Edits to a minibinder against a Hungatella LysR family regulator

The starting design was a helical minibinder of 71 residues, directed at a LysR family transcriptional regulator from Hungatella, or possibly one domain of it. All structures and outcomes here were computed rather than measured, with each edit's effect inferred from a predicted complex.

Target: MESQELRIFREVARAGSISKAAVHLGYVQSNVTARIRKLEEELNAVLLIRHSKGVTLTAEGERLLTASEDIIDRIDRAAAKIRDRKTFRIGASHTLSVSRLPLWLTAFQEQLPEMNLSVVTDSQDHLARYLAEGKADCAFLEAQYVTEEMETLASFQETLCIIAPYGCAEREMIQMPAIVNKIAACPYRARLLAWFQSHGVPAPRIIEMDTVEAILRSVELGMGISLLPASVLSERQNIVVTGELKMDPVRIFLSVCKGSSVRAAEILREIIINGAES

Starting binder: MSVRRVALAVYIFLQREYYRVMAEPERYDPELVSELKEVMERLNDALDEGDFEEFFRAAEEFRRVLRRILQ

Structure prediction before any mutation:
């Protein structure tokens, strides 16, 4: 069973048609058919069901497709690492990327000045997928997004704060809109909504903002309240942090794929573990 | 695998169980829920301090309290 046969099978599965897959791959259709039959004979399994509109996968075909995606991605990631050793790709939430992460990466650059840095920001389920696909070398994830295919190198806690406009009384806070991030890279939206529900407001008005800075500015201007890590709050005079709203901390894990040997990630781990920043 | 990495793997498993209980805490004995919260704080403190002997001791206590909650 060769990696090229798995790529051909994957393309047939994606296209839903042997003739379309052959065109996409630049192969003669009879060659694609022969490769599929050889794969089925080798595995002693039927992988495709042919019908008038093309092909569909059998149960064995679905399992092979899943395995093929993983195998091909690992091969491609290995090749990419050989070609581009100088870029360290980090998956992080938006709140982390504008708070703790730049401080850590400043220390990182002192140790590896030749390393290019790329930070990708997205929801945690996307970040976990980027890590699995090799589009990121490491990712910062909460426990529910760490998979069995990952290994964690370090962790830290985020202190969470309900934030409100200056002069806002607590009883007024529950009547204000919830200002939340539409991109769920950090699930503080869910925690804020749970806070409202615990105070008898299961459906607060929602205002969605795309960036941490927009959320902070909107709270400063009196539009509503939000929930953010304390680490994004620096030198802001028009925001009140109420001590009563000290929520359970959230723990964030620096994660890599199991078996990956990412020296840059180990250096980042050491910075986090030994860091002067808590 | 280092002791820290083992502790982190254990912590992730225990935190998932913790959140399952805390999603509906009214279903359980409030004293046991309070004990579980206290042990979770011990786990977090032990991780932050790098005290893995205390971490695994607290992990044993966490599992013991969890068994009582789920019975």
């Amino acid at each position: 069973m060769e990696s090229q046969e798995l790529r051909i099978f994957r393309e047939v599965a994606r296209a839903g048609s042997i003739s379309k897959a052959a065109v996409h791959l630049g192969y003669v259709q009879s060659n694609v058919t022969a490769r599929i039959r050889k794969l089925e004979e080798e595995l002693n399994a039927v992988l495709l069901i042919r019908h008038s509109k093309g092909v569909t996968l059998t149960a064995e075909g679905e399992r092979l497709l899943t395995a093929s995606e993983d195998i091909i991605d690992r091969i491609d990631r290995a090749a990419a690492k050989i070609r581009d050793r100088k870029t360290f790709r980090i998956g992080a939430s938006h709140t982390l990327s504008v708070s703790r992460l730049p401080l850590w990466l400043t220390a990182f650059q002192e140790q590896l000045p030749e390393m290019n840095l790329s930070v990708v920001t997205d929801s945690q389920d996307h970040l976990a997928r980027y890590l699995a696909e090799g589009k990121a070398d490491c990712a910062f994830l909460e426990a529910q997004y760490v998979t069995e295919e990952m290994e964690t190198l370090a962790s830290f806690q985020e202190t969470l704060c309900i934030i409100a406009p200056y002069g806002c009384a607590e009883r007024e806070m529950i009547q204000m809109p919830a200002i939340v991030n539409k991109i769920a890279a950090c699930p503080y939206r869910a925690r804020l909504l749970a806070w409202f529900q615990s105070h008898g407001v299961p459906a607060p008005r929602i205002i969605e903002m795309d960036t941490v800075e927009a959320i902070l500015r909107s709270v400063e201007l009196g539009m509503g309240i939000s929930l953010l890590p304390a680490s994004v709050l620096s030198e802001r005079q028009n925001i009140v942090v109420t001590g009563e709203l000290k929520m359970d901390p959230v723990r964030i894990f620096l994660s890599v794929c199991k078996g990956s040997s990412v020296r840059a990630a180990e250096i980042l781990r050491e910075i986090i573990i030994n860091g002067a920043e808590s | 695998m280092s002791v820290r990495r083992v502790a982190l793997a254990v912590y992730i498993f225990l935190q998932r169980e913790y959140y399952r209980v805390m999603a509906e805490p009214e279903r359980y004995d409030p004293e046991l829920v309070s004990e579980l919260k206290e042990v979770m704080e011990r786990l977090n403190d032990a991780l932050d301090e790098g005290d893995f002997e205390e971490f695994f001791r607290a992990a044993e206590e966490f599992r013991r309290v969890l068994r009582r909650i789920l019975q």

The binder's first helix lay across the target's strands, with Leu8, Tyr11 and Ile12 gathered around target Phe253. At one end, binder Arg5 paired with target Glu151 and Glu266; at the other, binder Arg16 hydrogen-bonded to the backbone of target Ala143 and Val146. From the second helix, Asn44, Leu47 and Asp48 met target Arg251. Every edit below was to the binder, and the starting design was the initial running best.

Trial 1, Arg16Leu + Tyr19Trp + Asn44Ser, was predicted to diminish binding. The variant had no reliable placement, so only the old contacts offered clues. Leucine could not replace Arg16's hydrogen bonds, and serine may have been too short to bridge target Gln157 and Arg251. Binder Tyr19 had only grazed the target.

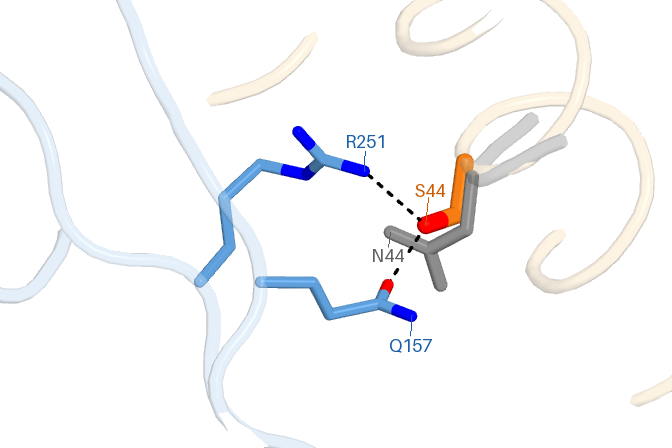
Asn44Ser beside target Gln157 and Arg251, with the old side chain gray, the new one orange and target residues blue. The close-ups each come from a single predicted structure, whose polar contacts are dashed; the text follows the consensus of the predictions, so the two can differ.

In trial 2, Leu8Ala + Ala9Tyr + Tyr18Lys had a strongly negative predicted effect. The binding mode became uncertain. Binder Leu8 had covered target Thr152, Ala154 and Phe253, which alanine would leave partly bare, although the other two edits, at the interface's fringe, could also have contributed.

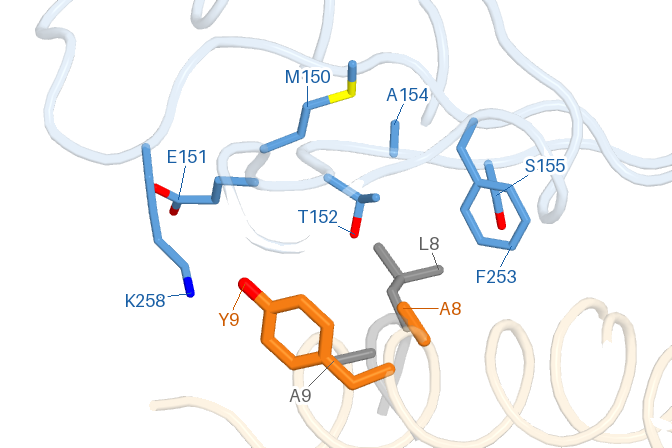
Leu8Ala + Ala9Tyr near target Thr152, Ala154 and Phe253.

Trial 3, Gln15Ser + Asn44Glu, was predicted to bind much more weakly. No dependable complex emerged. Binder Gln15 had made only glancing contact, whereas Asn44 had hydrogen-bonded to target Arg251. Glutamate might seem a natural partner for arginine, but its extra length and lack of a donor may have spoiled the fit.

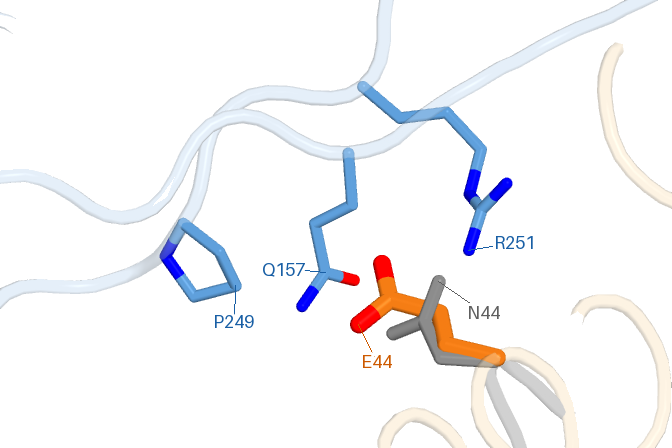
Asn44Glu with target Gln157, Pro249 and Arg251.

For trial 4, Tyr11Leu + Asp48Lys, the prediction was far worse binding. The binder's position was unresolved. Its Tyr11 had rested on target Arg251 and Phe253, and its Asp48 had formed a salt bridge with that arginine. Replacing the attraction with a like charge was a plausible cause.

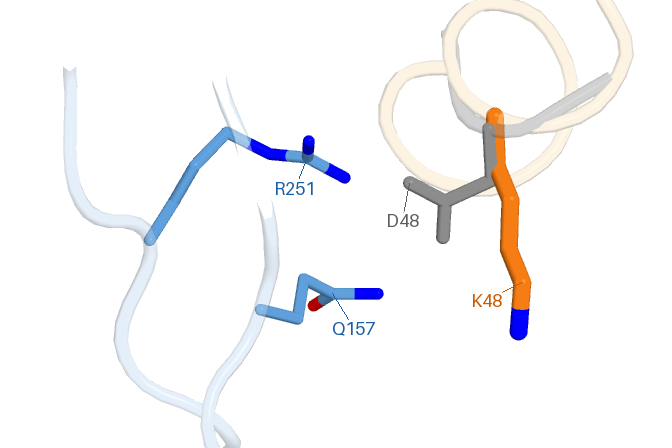
Asp48Lys, laid onto the earlier design's pose, beside target Gln157 and Arg251.

Trial 5, Leu8Arg + Asn44Ala + Leu47Met, was predicted to be very damaging. It gave no trustworthy pose. The edits put a charge where leucine had packed on the strands, removed the amide that bonded to target Arg251, and altered the packing against that arginine; their effects could not be separated.

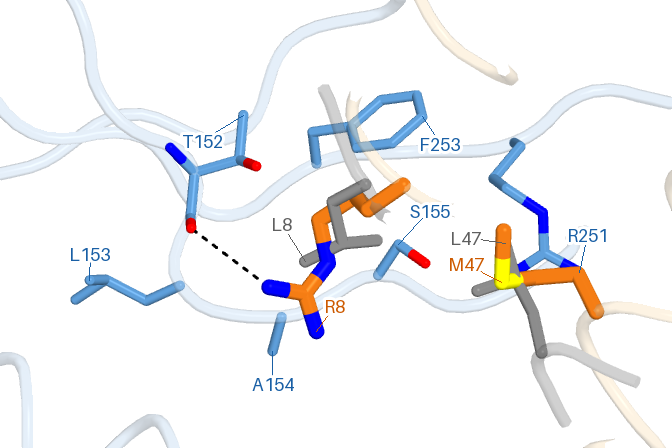
Leu8Arg + Leu47Met near target Thr152, Ala154, Arg251 and Phe253.

Trial 6, Ile12Val + Gln15Asn + Pro30Ala, was predicted to be tolerated, with binding about unchanged. Binder Val12 lost target Thr152 but kept Ala143, Val146 and Phe253, while binder Asn15 settled against target Ala143. Position 30 stayed off the interface. The shorter side chains apparently sufficed, but the running best was unchanged.

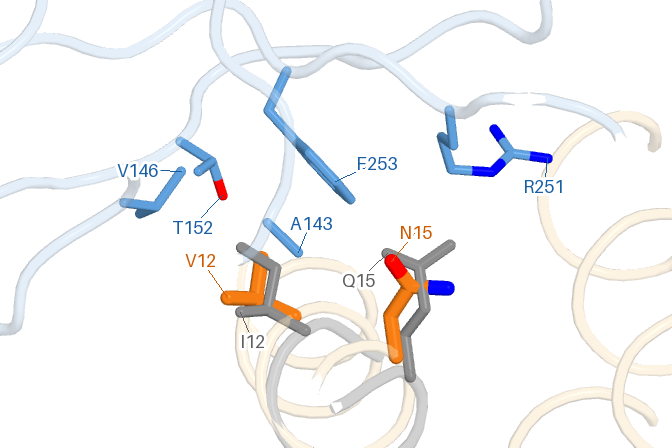
Ile12Val + Gln15Asn among target Ala143, Val146, Thr152 and Phe253.

With Leu8Phe + Arg16Gln in trial 7, the predicted effect was negative. The binder's new ring kept target Thr152 and Ala154 but exchanged Phe253 for Ser155. Binder Gln16 merely brushed target Ala143 and Val146, suggesting that it could not reach the backbone as arginine had.

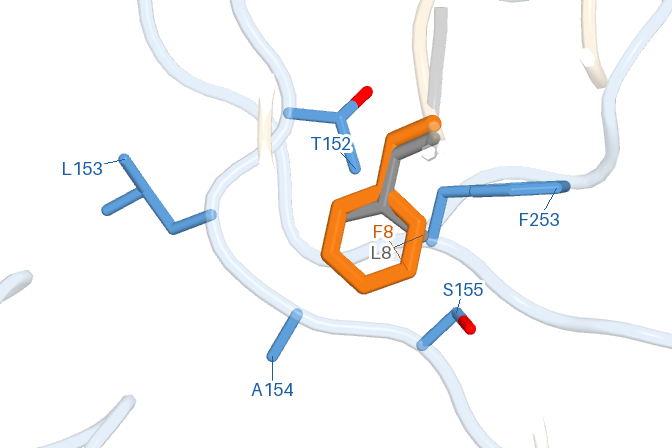
Leu8Phe against target Thr152, Ala154, Ser155 and Phe253.

Trial 8, Arg5Asp + Gln15Leu, was predicted to diminish binding sharply. The complex was too uncertain to read. Binder Arg5 had formed salt bridges with target Glu151 and Glu266, and both would be expected to repel aspartate. The leucine's share was unknown.

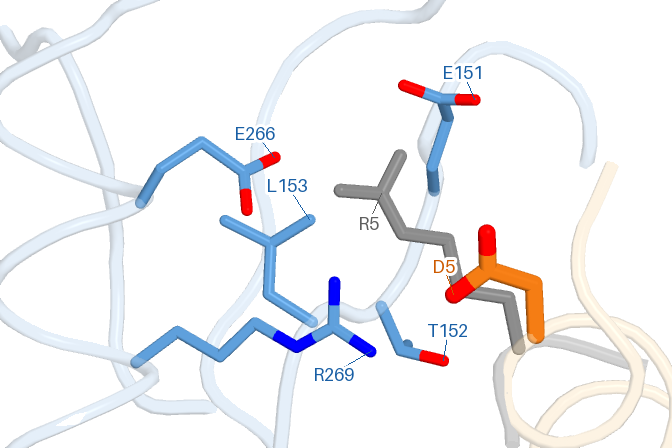
Arg5Asp near target Glu151, Glu266 and Arg269.

Leu8Asn + Asn44Asp, in trial 9, was predicted to bind far worse. No clear docking remained. Both edits roughly preserved size while changing chemistry: binder position 8 became polar where it had packed on the strands, and position 44 lost its side-chain hydrogen-bond donor.

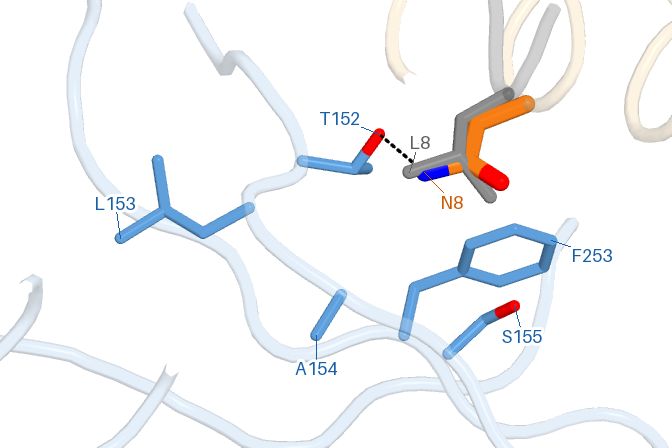
Leu8Asn beside target Thr152, Ala154 and Phe253.

Trial 10, Tyr11Ser + Tyr19His, was predicted to boost binding greatly, and became the running best. Binder Ser11 kept target Phe253 but no longer touched Arg251, and binder His19 shifted from the edge of target Arg191 and Pro249 toward Gln144. Binder Gln15 now packed on target Phe253 and Arg16 on target Ala143, while binder Asn44 gained a hydrogen bond to target Gln157 as Asp48 lost one. Shedding tyrosine's bulk may have let the helix seat better, though neither edit was tested alone.

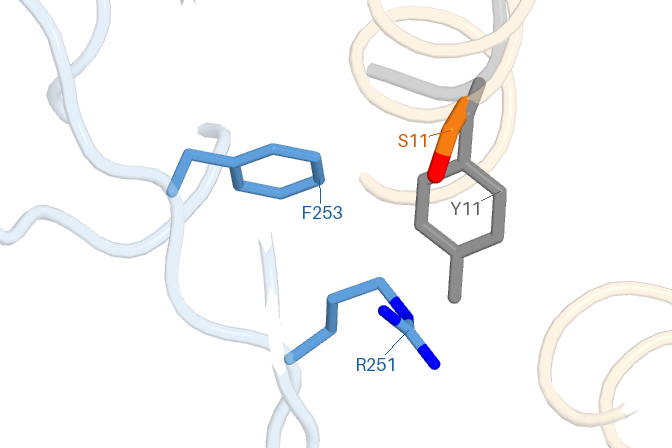
Tyr11Ser with target Arg251 and Phe253.

Trial 11, Arg16Lys + Asp29Asn + Glu41Arg, left predicted binding about the same and was not kept. Binder Lys16 retained the backbone hydrogen bond to target Val146, lost the one to Ala143, and packed on Ala143 and Gln144. Binder His19 gained a hydrogen bond to target Gln144, and the other edited positions had no lasting contact. A long, positively charged donor seemed sufficient at position 16.

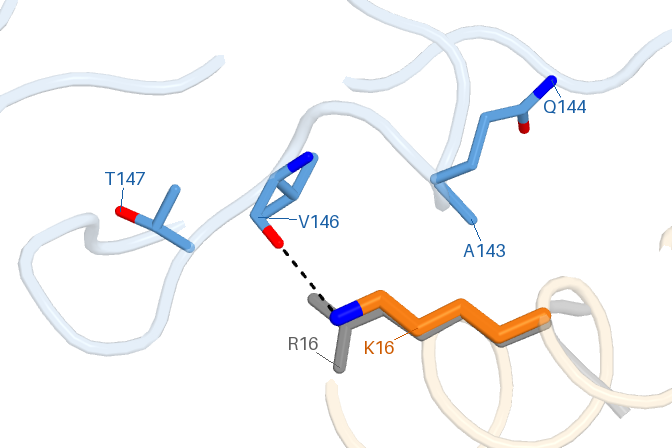
Arg16Lys near target Ala143, Gln144 and Val146.

In trial 12, Leu8Arg + Arg16Lys was predicted to bind much more weakly. The binder could not be placed with confidence. Since Lys16 had just been tolerated, the likely cause was the arginine at position 8, where leucine had covered target Thr152, Leu153, Ala154 and Phe253.

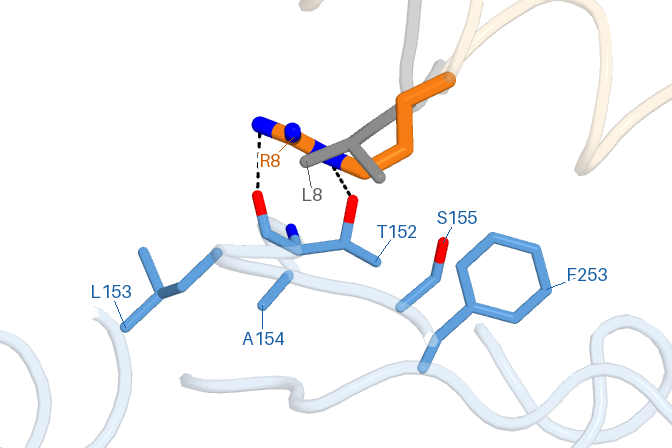
Leu8Arg over target Thr152, Leu153, Ala154 and Phe253.

Trial 13, Arg5Met + Gln15Ser + Asp48Lys, had a strongly negative predicted effect. Its pose was unreliable. The edits removed the binder's salt-bridge partners for target Glu151 and Arg251, and shortened a side chain that had packed on target Ala143 and Phe253. Any of these could have mattered.

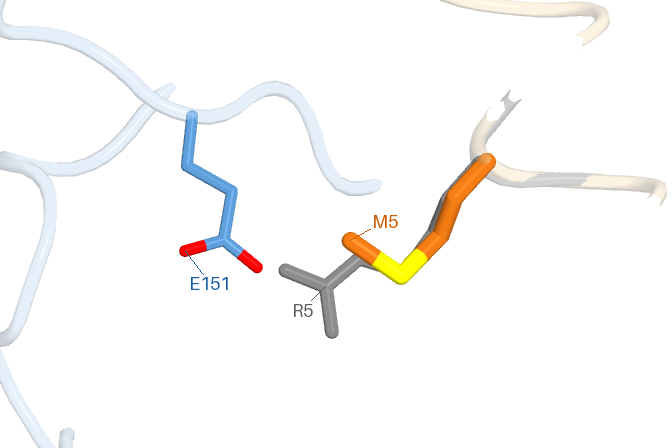
Arg5Met, laid onto the earlier design's pose, beside target Glu151.

Trial 14, Ile12Val + Phe13Glu + Gln15Asn, was predicted to be advantageous, and became the running best. Binder Val12 gave up target Thr152, binder Asn15 kept target Phe253 but left Ala143, and binder Leu8 lost target Phe253. Binder Glu13 made no stable contact. These losses did not explain the gain. The edits at 12 and 15 had been neutral in trial 6, so Glu13 or the new background of Ser11 and His19 may have made the difference.

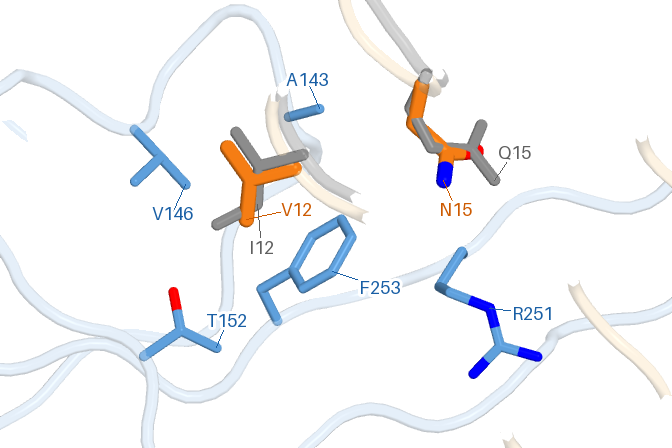
Ile12Val + Gln15Asn among target Ala143, Val146, Thr152 and Phe253.

Trial 15, Arg5Asn + Leu8Lys + His19Tyr, was predicted to be highly damaging. Binder Asn5 lost the salt bridge to target Glu151. Binder Lys8 traded packing for a backbone hydrogen bond to target Leu153, bringing its charge close to target Arg269. Binder Tyr19 only skimmed target Gln144, where histidine had packed. The new bond apparently could not offset these costs.

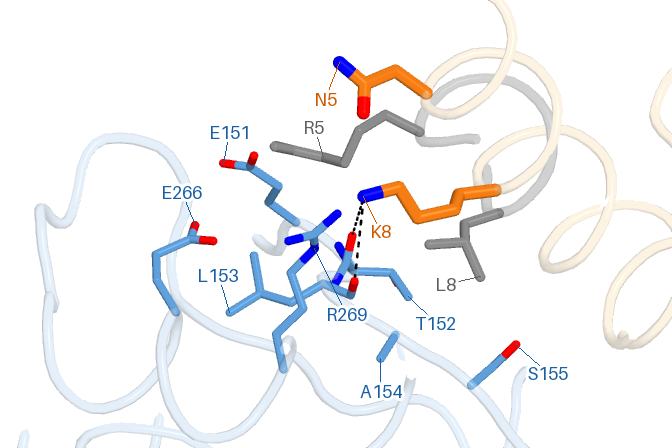
Leu8Lys + Arg5Asn near target Glu151, Leu153 and Arg269.

For trial 16, Tyr18Phe + Asp48Glu, binding was predicted to be weaker. Binder Glu48 preserved the salt bridge with target Arg251, but binder Phe18 lacked the hydroxyl that had been bonding to target Asp248. That loss was the more visible explanation, although the longer acid may also have fitted less well.

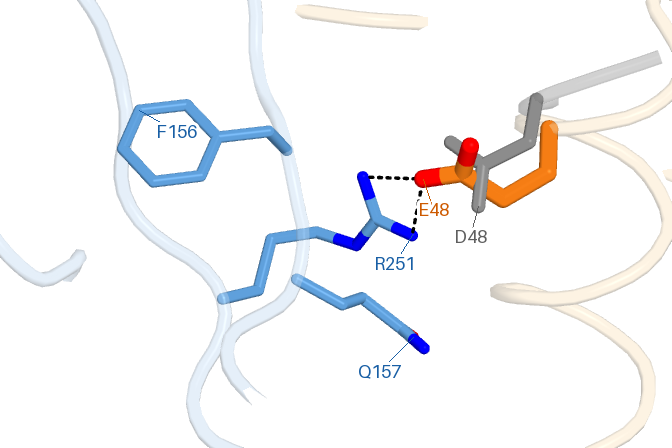
Asp48Glu with target Gln157 and Arg251.

Trial 17, Arg4Lys + Val12Asn + Leu47Met, was predicted to bind far worse. Yet contacts changed little: binder Lys4 still touched target Ile273, Met47 still lay on target Arg251, and Asn12 met target Ala143, Val146 and Phe253 as valine had. Binder Leu8 lost target Thr152, while Asn15 gained target Arg251. Burying a polar amide in a nonpolar patch may have been the main cost.

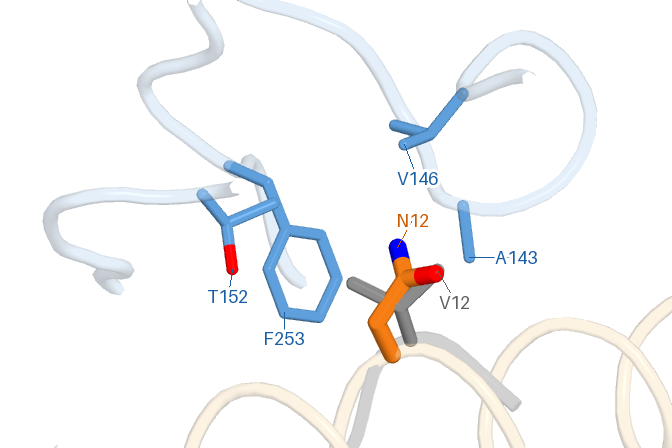
Val12Asn against target Ala143, Val146 and Phe253.

The overall best came from trial 14 and carried Tyr11Ser + Ile12Val + Phe13Glu + Gln15Asn + Tyr19His. It was predicted to bind much more tightly than the start, with a confidently modelled interface.

Final binder: MSVRRVALAVSVELNREYHRVMAEPERYDPELVSELKEVMERLNDALDEGDFEEFFRAAEEFRRVLRRILQ

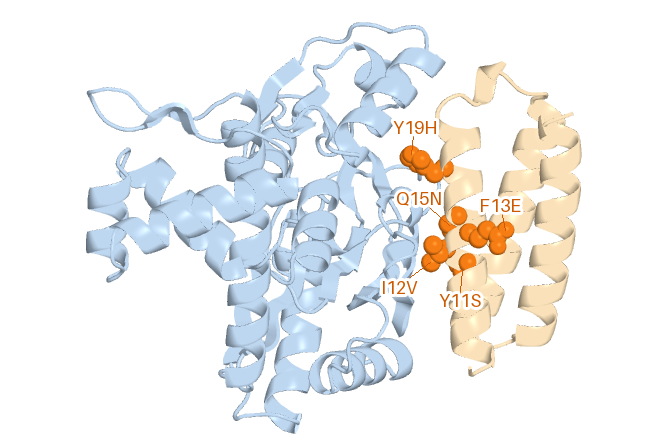
The final complex, with the target pale blue, the binder pale orange and side chains that differ from the start as orange spheres.

Because edits came in groups, the lessons for single positions remained inferences. The predictions favored an aliphatic center on the binder: leucine at 8 over target Thr152 to Ala154, and valine or isoleucine at 12 against target Ala143, Val146 and Phe253. Beside these, they favored small serine at 11, an amide at 15, and histidine at 19 near target Gln144.

Around that center, they favored binder Arg5 for target Glu151, arginine or lysine at 16 for the backbone at target Val146, and binder Tyr18 for target Asp248. Target Arg251 was best served by binder Asn44, Leu47 and Asp48. The changes to avoid, on these predictions, were polar or charged residues at 8, a smaller or aromatic one there, a polar residue at 12, loss of positive charge at 5 or 16, replacement of Asn44, and a positive charge at 48.